Biochemist: A glutamate sits among aromatic residues on the strands of our target, the WH1 domain of Drosophila melanogaster Still life, isoform SIF type 1. The binder is a 118-residue nanobody, numbered sequentially rather than by an antibody scheme.

Target: RRDGHLLSSFRLWAEVFHVSASGAGTVKWQQVSEDLVPVNITCIQDSPECIFHITAYNSQVDKILDVRLVQPGTRIGQASECFVYWKDPMTNDTWGLNFTSPIDAKQFRECCSPSFKFS

Starting nanobody: QVQLVESGGGLVQPGGSLRLSCAASGFTLSEFGMIWVRQAPGKGPEWIAYIRYGISLLRDDSTKGRFTISRDNAKNTLYLQMTSLKPEDTALYYCARRMQPGGDDSYRGPGTQVTVSS

Predicted complex (target, then binder):
Amino acid sequence: RRDGHLLSSFRLWAEVFHVSASGAGTVKWQQVSEDLVPVNITCIQDSPECIFHITAYNSQVDKILDVRLVQPGTRIGQASECFVYWKDPMTNDTWGLNFTSPIDAKQFRECCSPSFKFS
Amino acid sequence: QVQLVESGGGLVQPGGSLRLSCAASGFTLSEFGMIWVRQAPGKGPEWIAYIRYGISLLRDDSTKGRFTISRDNAKNTLYLQMTSLKPEDTALYYCARRMQPGGDDSYRGPGTQVTVSS
Repeated sequence: RRDGHLLSSFRLWAEVFHVSASGAGTVKWQQVSEDLVPVNITCIQDSPECIFHITAYNSQVDKILDVRLVQPGTRIGQASECFVYWKDPMTNDTWGLNFTSPIDAKQFRECCSPSFKFS
Repeated sequence: QVQLVESGGGLVQPGGSLRLSCAASGFTLSEFGMIWVRQAPGKGPEWIAYIRYGISLLRDDSTKGRFTISRDNAKNTLYLQMTSLKPEDTALYYCARRMQPGGDDSYRGPGTQVTVSS
């Protein structure tokens, strides 16, 4: 536990986007959620590397996001104040989350950072 | 130029009702997802209602069934109907257009203040 809260699991609301692995060419985001969905972020390992299990379900309870984000080593990009993305090294797919506010996007980046407790 | 202008806020007694309006210009409101967000003093923004095409979603853990989102496409206007208002609902309420990746996500209105107090 990194800060004494129940931060082993978070829920942040977002629209979920995906780009499948491809060769050189135009990257086009596909929205895989039709609405806002709760995105669950669970720290499942904190040593030797931090592993975050990121899951989401649509309204029909189909799993639309199920990835592991490993830190250090995963670059989390930002396409707008509310939109963060990262590449899954196992599949080479890129996932994006369009949060409801810049504060939630910042929280995602900070909570998935190895330096979270020290910022 | 994209604009969103909220209205309908004000001072209301606990248990009262308000209907907030969000007038959109510079784009066709029905082609985008739209969201109502509130921000109370000293707190972070909290989404409360979302609508896209024929699908609406309310944040029931916060609103407990007291709010309804709707739109009037002929007037290009989004609505938030609020009932059974409580002091906890006091906040700045604003609407926003949901953006696709790479879009300008500063498309929100200035907001309308709702104050629930006896």

Structural biologist: Every structure and binding outcome we discuss is computed, not measured. Each mutant is compared with the template, meaning the best design so far. Initially that is the starting nanobody, which has no reliably predicted position on the target.

Biochemist: Is the R98A+P101F mutant a stronger binder than the template, or a weaker one?

Structural biologist: A weaker one, by prediction. In the binder's CDR3 loop, a long cation shrinks to a methyl group and a rigid proline becomes a bulky aromatic. Neither design docks convincingly, so contacts cannot explain the decline.

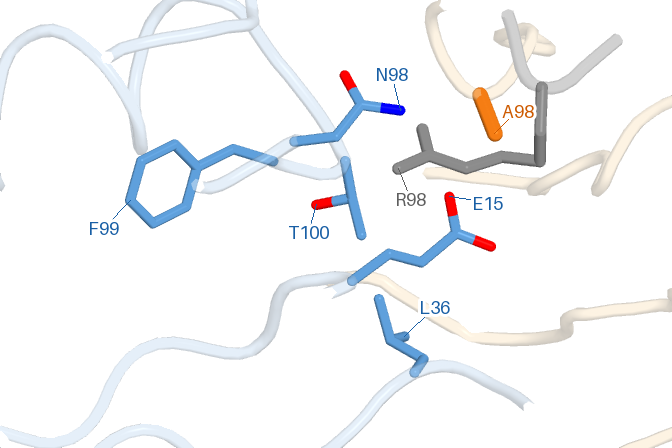
Binder mutation R98A near target E15, L36, N98, F99 and T100, with the old side chain gray, the new one orange and the target's residues blue. Throughout, dashed lines are the polar contacts of just the one model drawn; a bond that most other predictions lack is treated as absent in the text.

Biochemist: How would you categorise D105E: affinity-enhancing, reducing or neutral?

Structural biologist: Neutral, in the prediction. This CDR3 side chain gains a methylene and keeps its negative charge. The binder's placement remains uncertain, and the template stays.

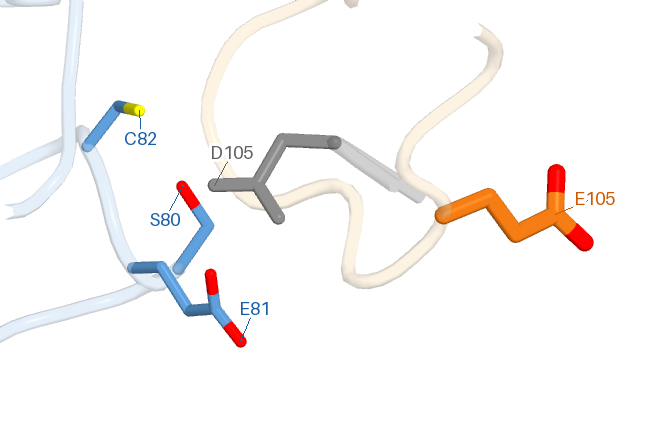
Binder mutation D105E with target S80, E81 and C82.

Biochemist: What does I55K+S106Y do to recognition of the target?

Structural biologist: Predicted recognition improves, and both mutations enter the template. A defined complex now appears. In CDR2, binder K55 replaces a hydrophobic isoleucine and forms a salt bridge with target loop residue D35. In CDR3, binder Y106 offers a much broader surface than serine and rests against target E81, C82 and P102. This mutant alone cannot tell us which mutation matters.

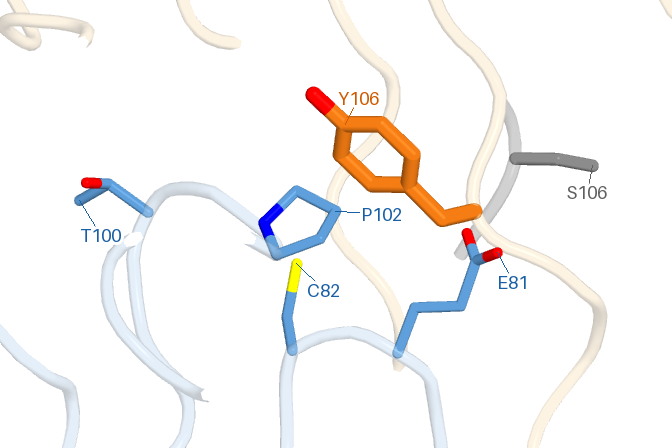
Binder mutation S106Y with target E81, C82, T100 and P102.

Biochemist: Does R52L+P101E outperform the new template?

Structural biologist: No, it is predicted to underperform badly. In the template, CDR2 residue R52 makes a salt bridge with target E15 and hydrogen bonds to target Q31 and the E34 backbone. Binder P101 nestles against target F17, W29 and F83. Leucine cannot make those polar bonds, and glutamate brings a charge to an aromatic patch. Either could explain why the mutant has no dependable binding mode.

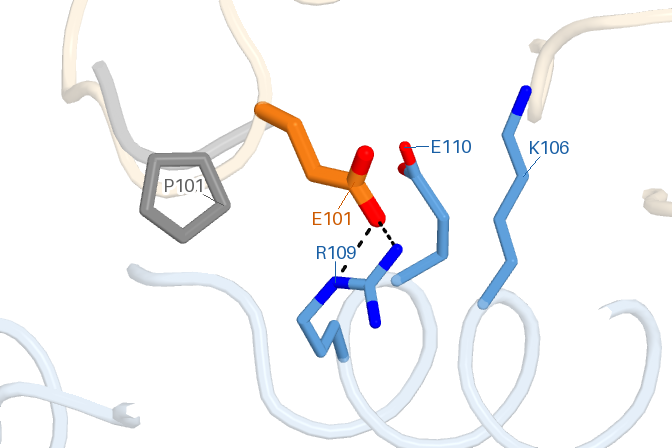
Binder mutation P101E, with the old binder laid onto the new pose and target K106, R109 and E110 drawn.

Biochemist: Is G103E a neutral change as far as binding goes?

Structural biologist: Yes, it is computed to be neutral, so it is not kept. Binder G103, in CDR3, has no consistent partner, and the glutamate only grazes target A79, S80 and E81. Nearby contacts shift: binder G102 gains a backbone hydrogen bond with target A79, for instance, while binder P101 loses target F17. The gains and losses may cancel.

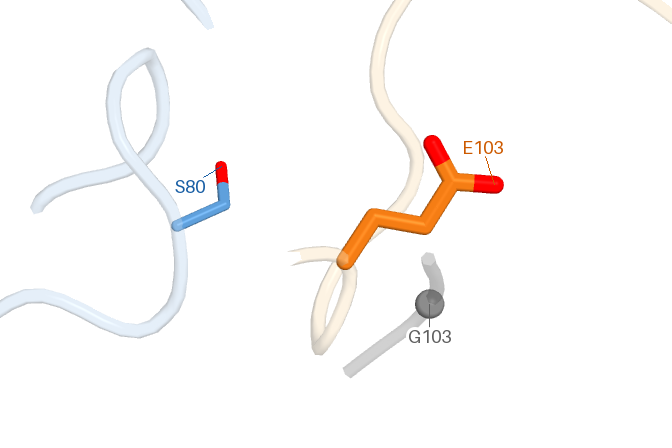
Binder mutation G103E with target S80.

Biochemist: Does R98H+P101W weaken or strengthen the binder's grip?

Structural biologist: It weakens the predicted grip. The template's R98 pairs with target E15 and hydrogen bonds to the backbone of target N98 and F99. Histidine is shorter and mostly uncharged, while tryptophan may be too large for proline's place against the target's aromatics. The mutant cannot be placed with confidence, and the two effects cannot be separated.

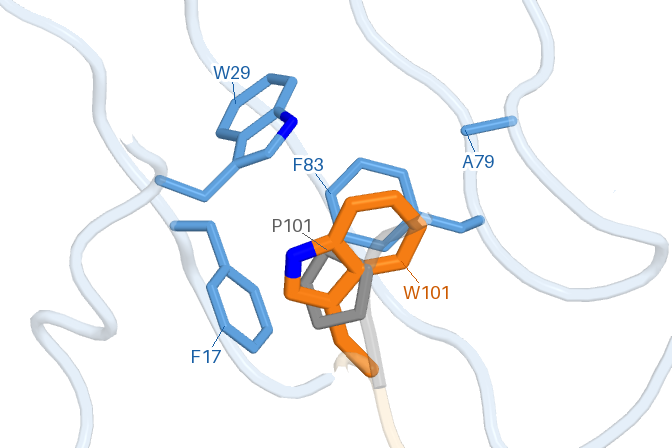
Binder mutation P101W with target F17, W29, A79 and F83.

Biochemist: Which describes K55N better, a stronger binder or a weaker one?

Structural biologist: Neither; it is predicted to bind equivalently, and the template keeps K55. Asparagine gives up the salt bridge to target D35 without finding a steady partner, and binder L57 also loses D35. Meanwhile, binder R98 and M99 gain packing against target N98 and E81, respectively. The bridge looks dispensable here, perhaps because water competes well for charges on a loop.

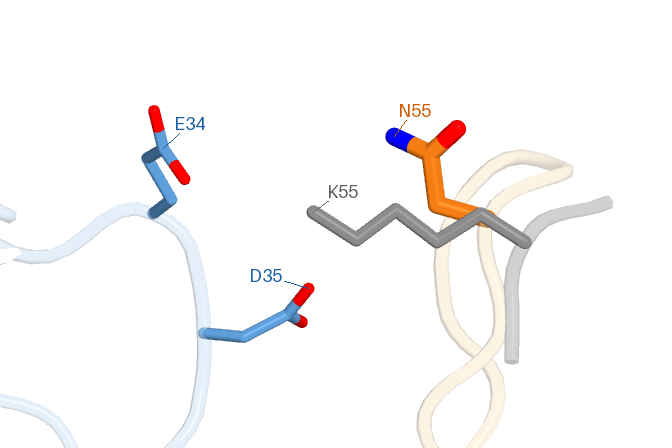
Binder mutation K55N with target E34 and D35.

Biochemist: Would you class the reversion Y106S as enhancing affinity, reducing it or neutral?

Structural biologist: Neutral for predicted affinity, so Y106 stays. Serine merely brushes target C82, where tyrosine covers E81, C82 and P102, though new contacts appear elsewhere, including binder M99 against target F83. This mutant is simply the starting nanobody with I55K, which suggests that I55K is sufficient for the earlier gain.

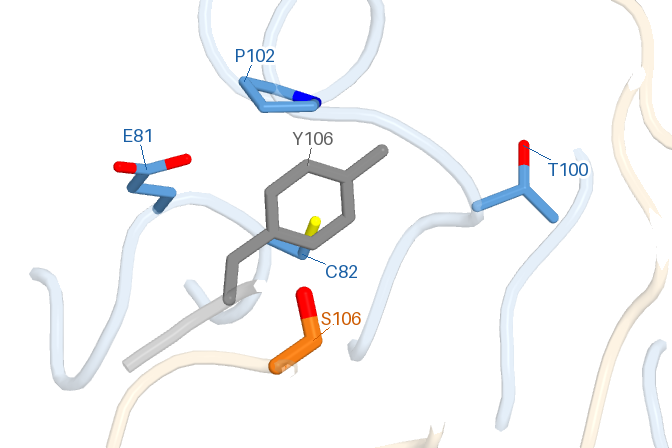
Binder mutation Y106S with target E81, C82, T100 and P102.

Biochemist: How does R98K+Y106L affect recognition?

Structural biologist: Modelled recognition suffers greatly, and no clear docking position survives. Lysine keeps the charge but lacks arginine's branched, flat head, which reaches both target E15 and the target backbone. Leucine removes the ring lying against target E81, C82 and P102. Since binder position 106 tolerates serine, I suspect R98K, but neither mutation is isolated.

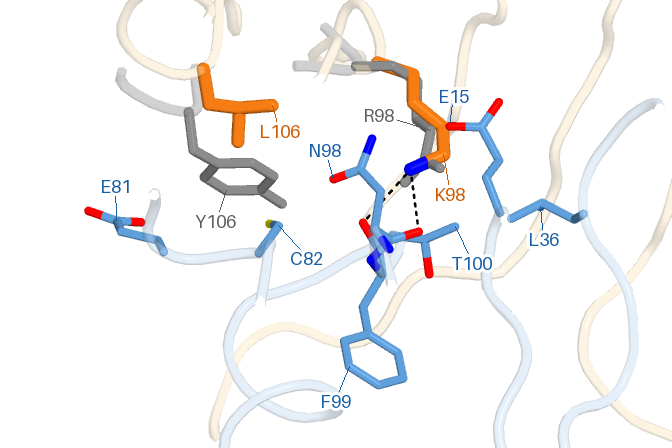
Binder mutations R98K+Y106L with target E15, L36, E81, C82, N98, F99 and T100.

Biochemist: Does R59Y+R98S bind better than the template?

Structural biologist: No, it is predicted to do far worse. The template's R59, in CDR2, lies against target W13, and arginine generally stacks well on an indole ring. Tyrosine changes that pairing, while serine at binder position 98 is probably too short to link target E15 with the backbone of N98 and F99. With no trustworthy model of this complex, either mutation could be responsible.

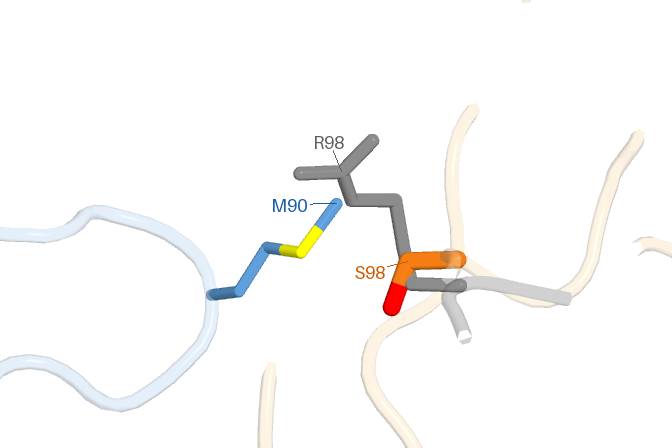
Binder mutation R98S, with the old binder laid onto the new pose and target M90 drawn.

Biochemist: Is Y50L neutral for binding?

Structural biologist: No, it is predicted to be beneficial, and it joins the template. Binder Y50, in CDR2, hydrogen bonds to target E15 and touches target L36. Leucine keeps only the hydrophobic contact with L36, so the contacts alone do not explain the gain. Possibly a smaller side chain fits more easily beside target E15, which binder R52 and R98 already engage.

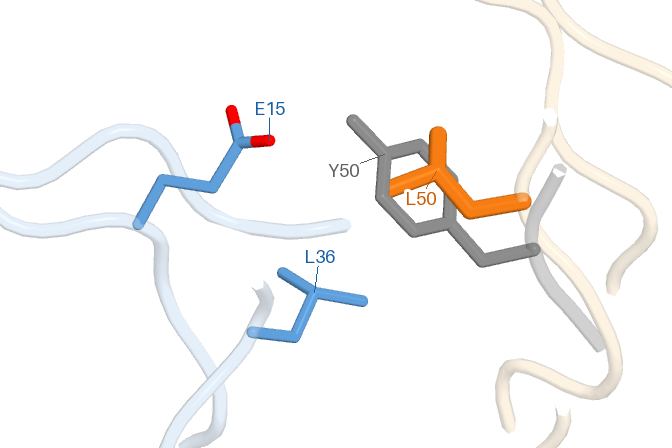
Binder mutation Y50L with target E15 and L36.

Biochemist: Does K55N+P101W tighten or loosen the grip?

Structural biologist: It loosens the modelled grip severely, leaving the binder without a settled position. In this template, K55 only skims target E34, whereas P101 still sits against target F17, W29 and F83. K55N alone is neutral in the earlier template, so suspicion falls on P101W. An aromatic patch need not welcome another big ring, and proline may also help shape CDR3.

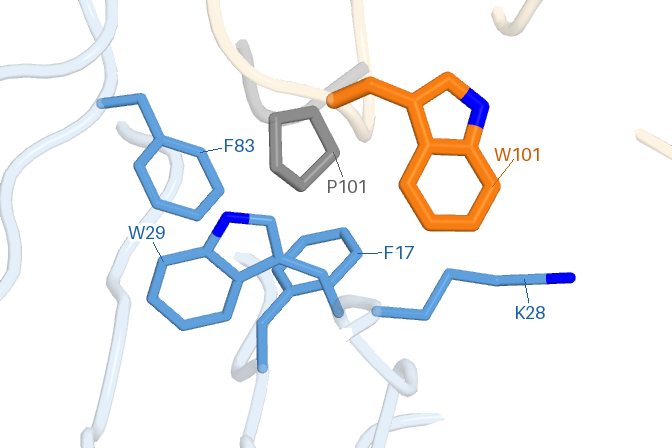
Binder mutation P101W with target F17, K28, W29 and F83.

Biochemist: Does R98M make a stronger binder or a weaker one?

Structural biologist: A weaker one, as computed. Methionine still lies against target E15, but the salt bridge and the hydrogen bonds to the backbone of target N98 and F99 are gone. Elsewhere, binder L57 gains target L36 and binder P45 loses target S101. A long, flexible, nonpolar side chain apparently cannot make up for those polar bonds.

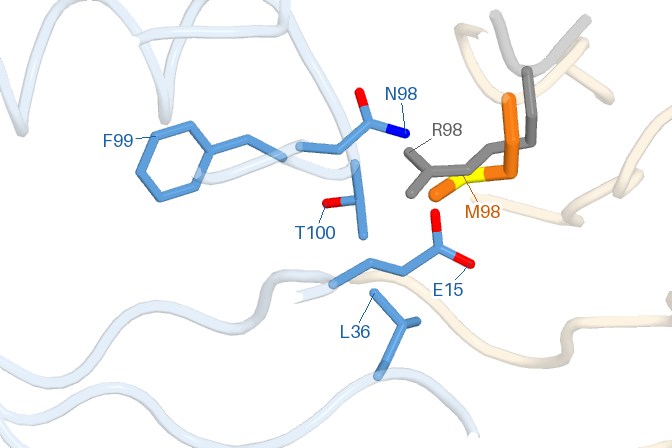
Binder mutation R98M with target E15, L36, N98, F99 and T100.

Biochemist: Where does M99T+G103E fall: affinity-enhancing, reducing or neutral?

Structural biologist: Slightly enhancing, by prediction, and both CDR3 mutations are carried forward. Binder T99 keeps methionine's backbone hydrogen bond to target N98. Binder E103 has no lasting contact, where glycine lightly touches target A79 and S80. Nothing there explains the small gain. G103E alone is neutral in an earlier template, which hints at threonine without establishing its role.

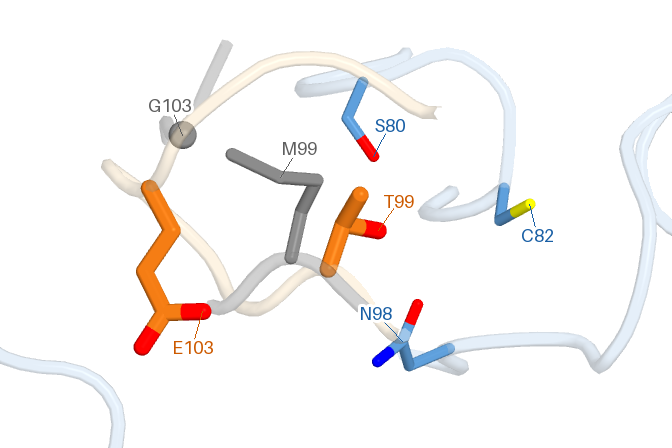
Binder mutations M99T+G103E with target S80, C82 and N98.

Biochemist: What happens to recognition with the reversion L50Y?

Structural biologist: Predicted recognition suffers, so L50 remains. Tyrosine recovers its hydrogen bond to target E15 and still meets target L36. Binder T99 and Y106 gain contacts, but binder P45 loses target S101 and binder L57 loses target D35. The swap favors leucine in both directions, so an extra hydrogen bond does not guarantee a better interface.

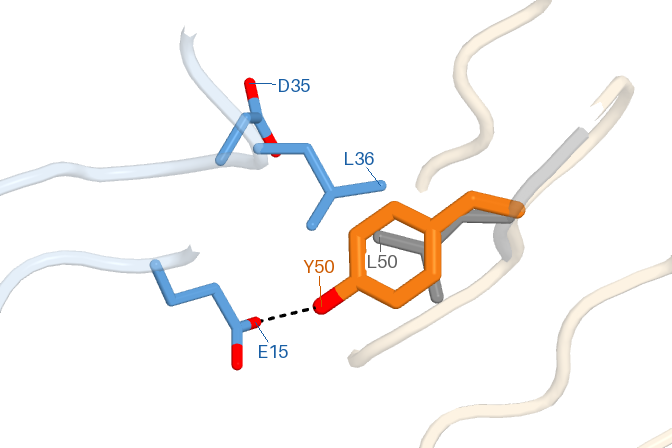
Binder mutation L50Y with target E15, D35 and L36.

Biochemist: Does R98Y outperform the template?

Structural biologist: Yes, it is predicted to outperform it, and it becomes the template. Tyrosine replaces the salt bridge to target E15 with a hydrogen bond and keeps a bond to the backbone of target N98, though not F99. It also presses against target E15, L36 and N98, while binder Q100 gains packing against target F17 and a hydrogen bond to target Q31. Positive charge is therefore not required here. My inference is that tyrosine combines broad packing with hydrogen bonds that methionine cannot supply.

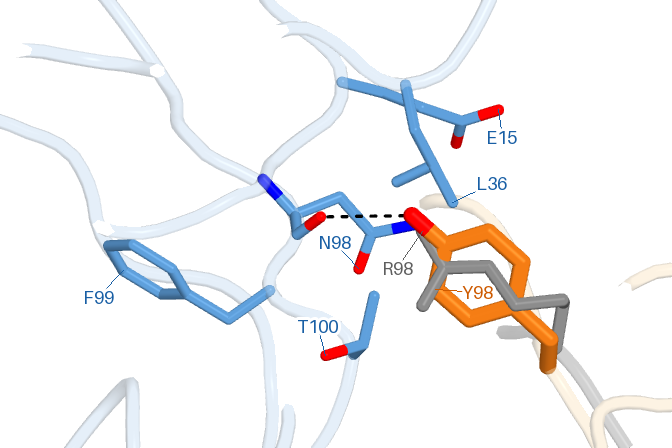
Binder mutation R98Y with target E15, L36, N98, F99 and T100.

Biochemist: Which design is best overall?

Structural biologist: That last mutant, which carries Y50L+I55K+R98Y+M99T+G103E+S106Y. It is predicted to bind far better than the starting nanobody, although confidence in its interface is only moderate.

Final nanobody: QVQLVESGGGLVQPGGSLRLSCAASGFTLSEFGMIWVRQAPGKGPEWIALIRYGKSLLRDDSTKGRFTISRDNAKNTLYLQMTSLKPEDTALYYCARYTQPGEDDYYRGPGTQVTVSS

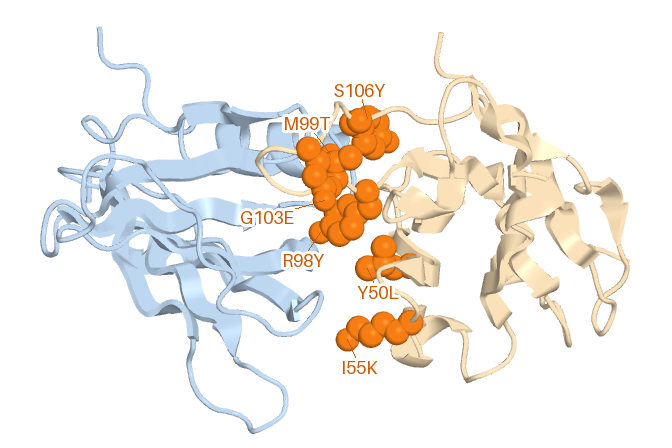
The whole final complex, with the target pale blue, the binder pale orange and the side chains that differ from the start as orange spheres.

Biochemist: So what does this target want from a binder?

Structural biologist: The predictions favor polar partners for target E15, surrounded by close packing. Binder R52 supplies the salt bridge, and position 98 does best with tyrosine, which both packs and hydrogen bonds, followed by arginine. At binder position 50, leucine against target L36 is preferred to tyrosine.

The target's F17, W29 and F83 appear to suit the binder's compact P101, with Q100 alongside. Binder R59 and framework W47 cover target W13, while binder I35, P45 and L57 add packing. The support for R52, R59 and P101 comes only from contacts and double mutants, and that for I35, P45, W47, L57 and Q100 from contacts alone. Other binder positions are more forgiving: 55 accepts lysine or asparagine, 103 glycine or glutamate, and 106 tyrosine or serine.

The predictions argue against methionine at binder position 98 and, less directly, against alanine, serine, histidine or lysine there. They also caution against removing R52's charge or replacing P101 with a bulky or acidic side chain.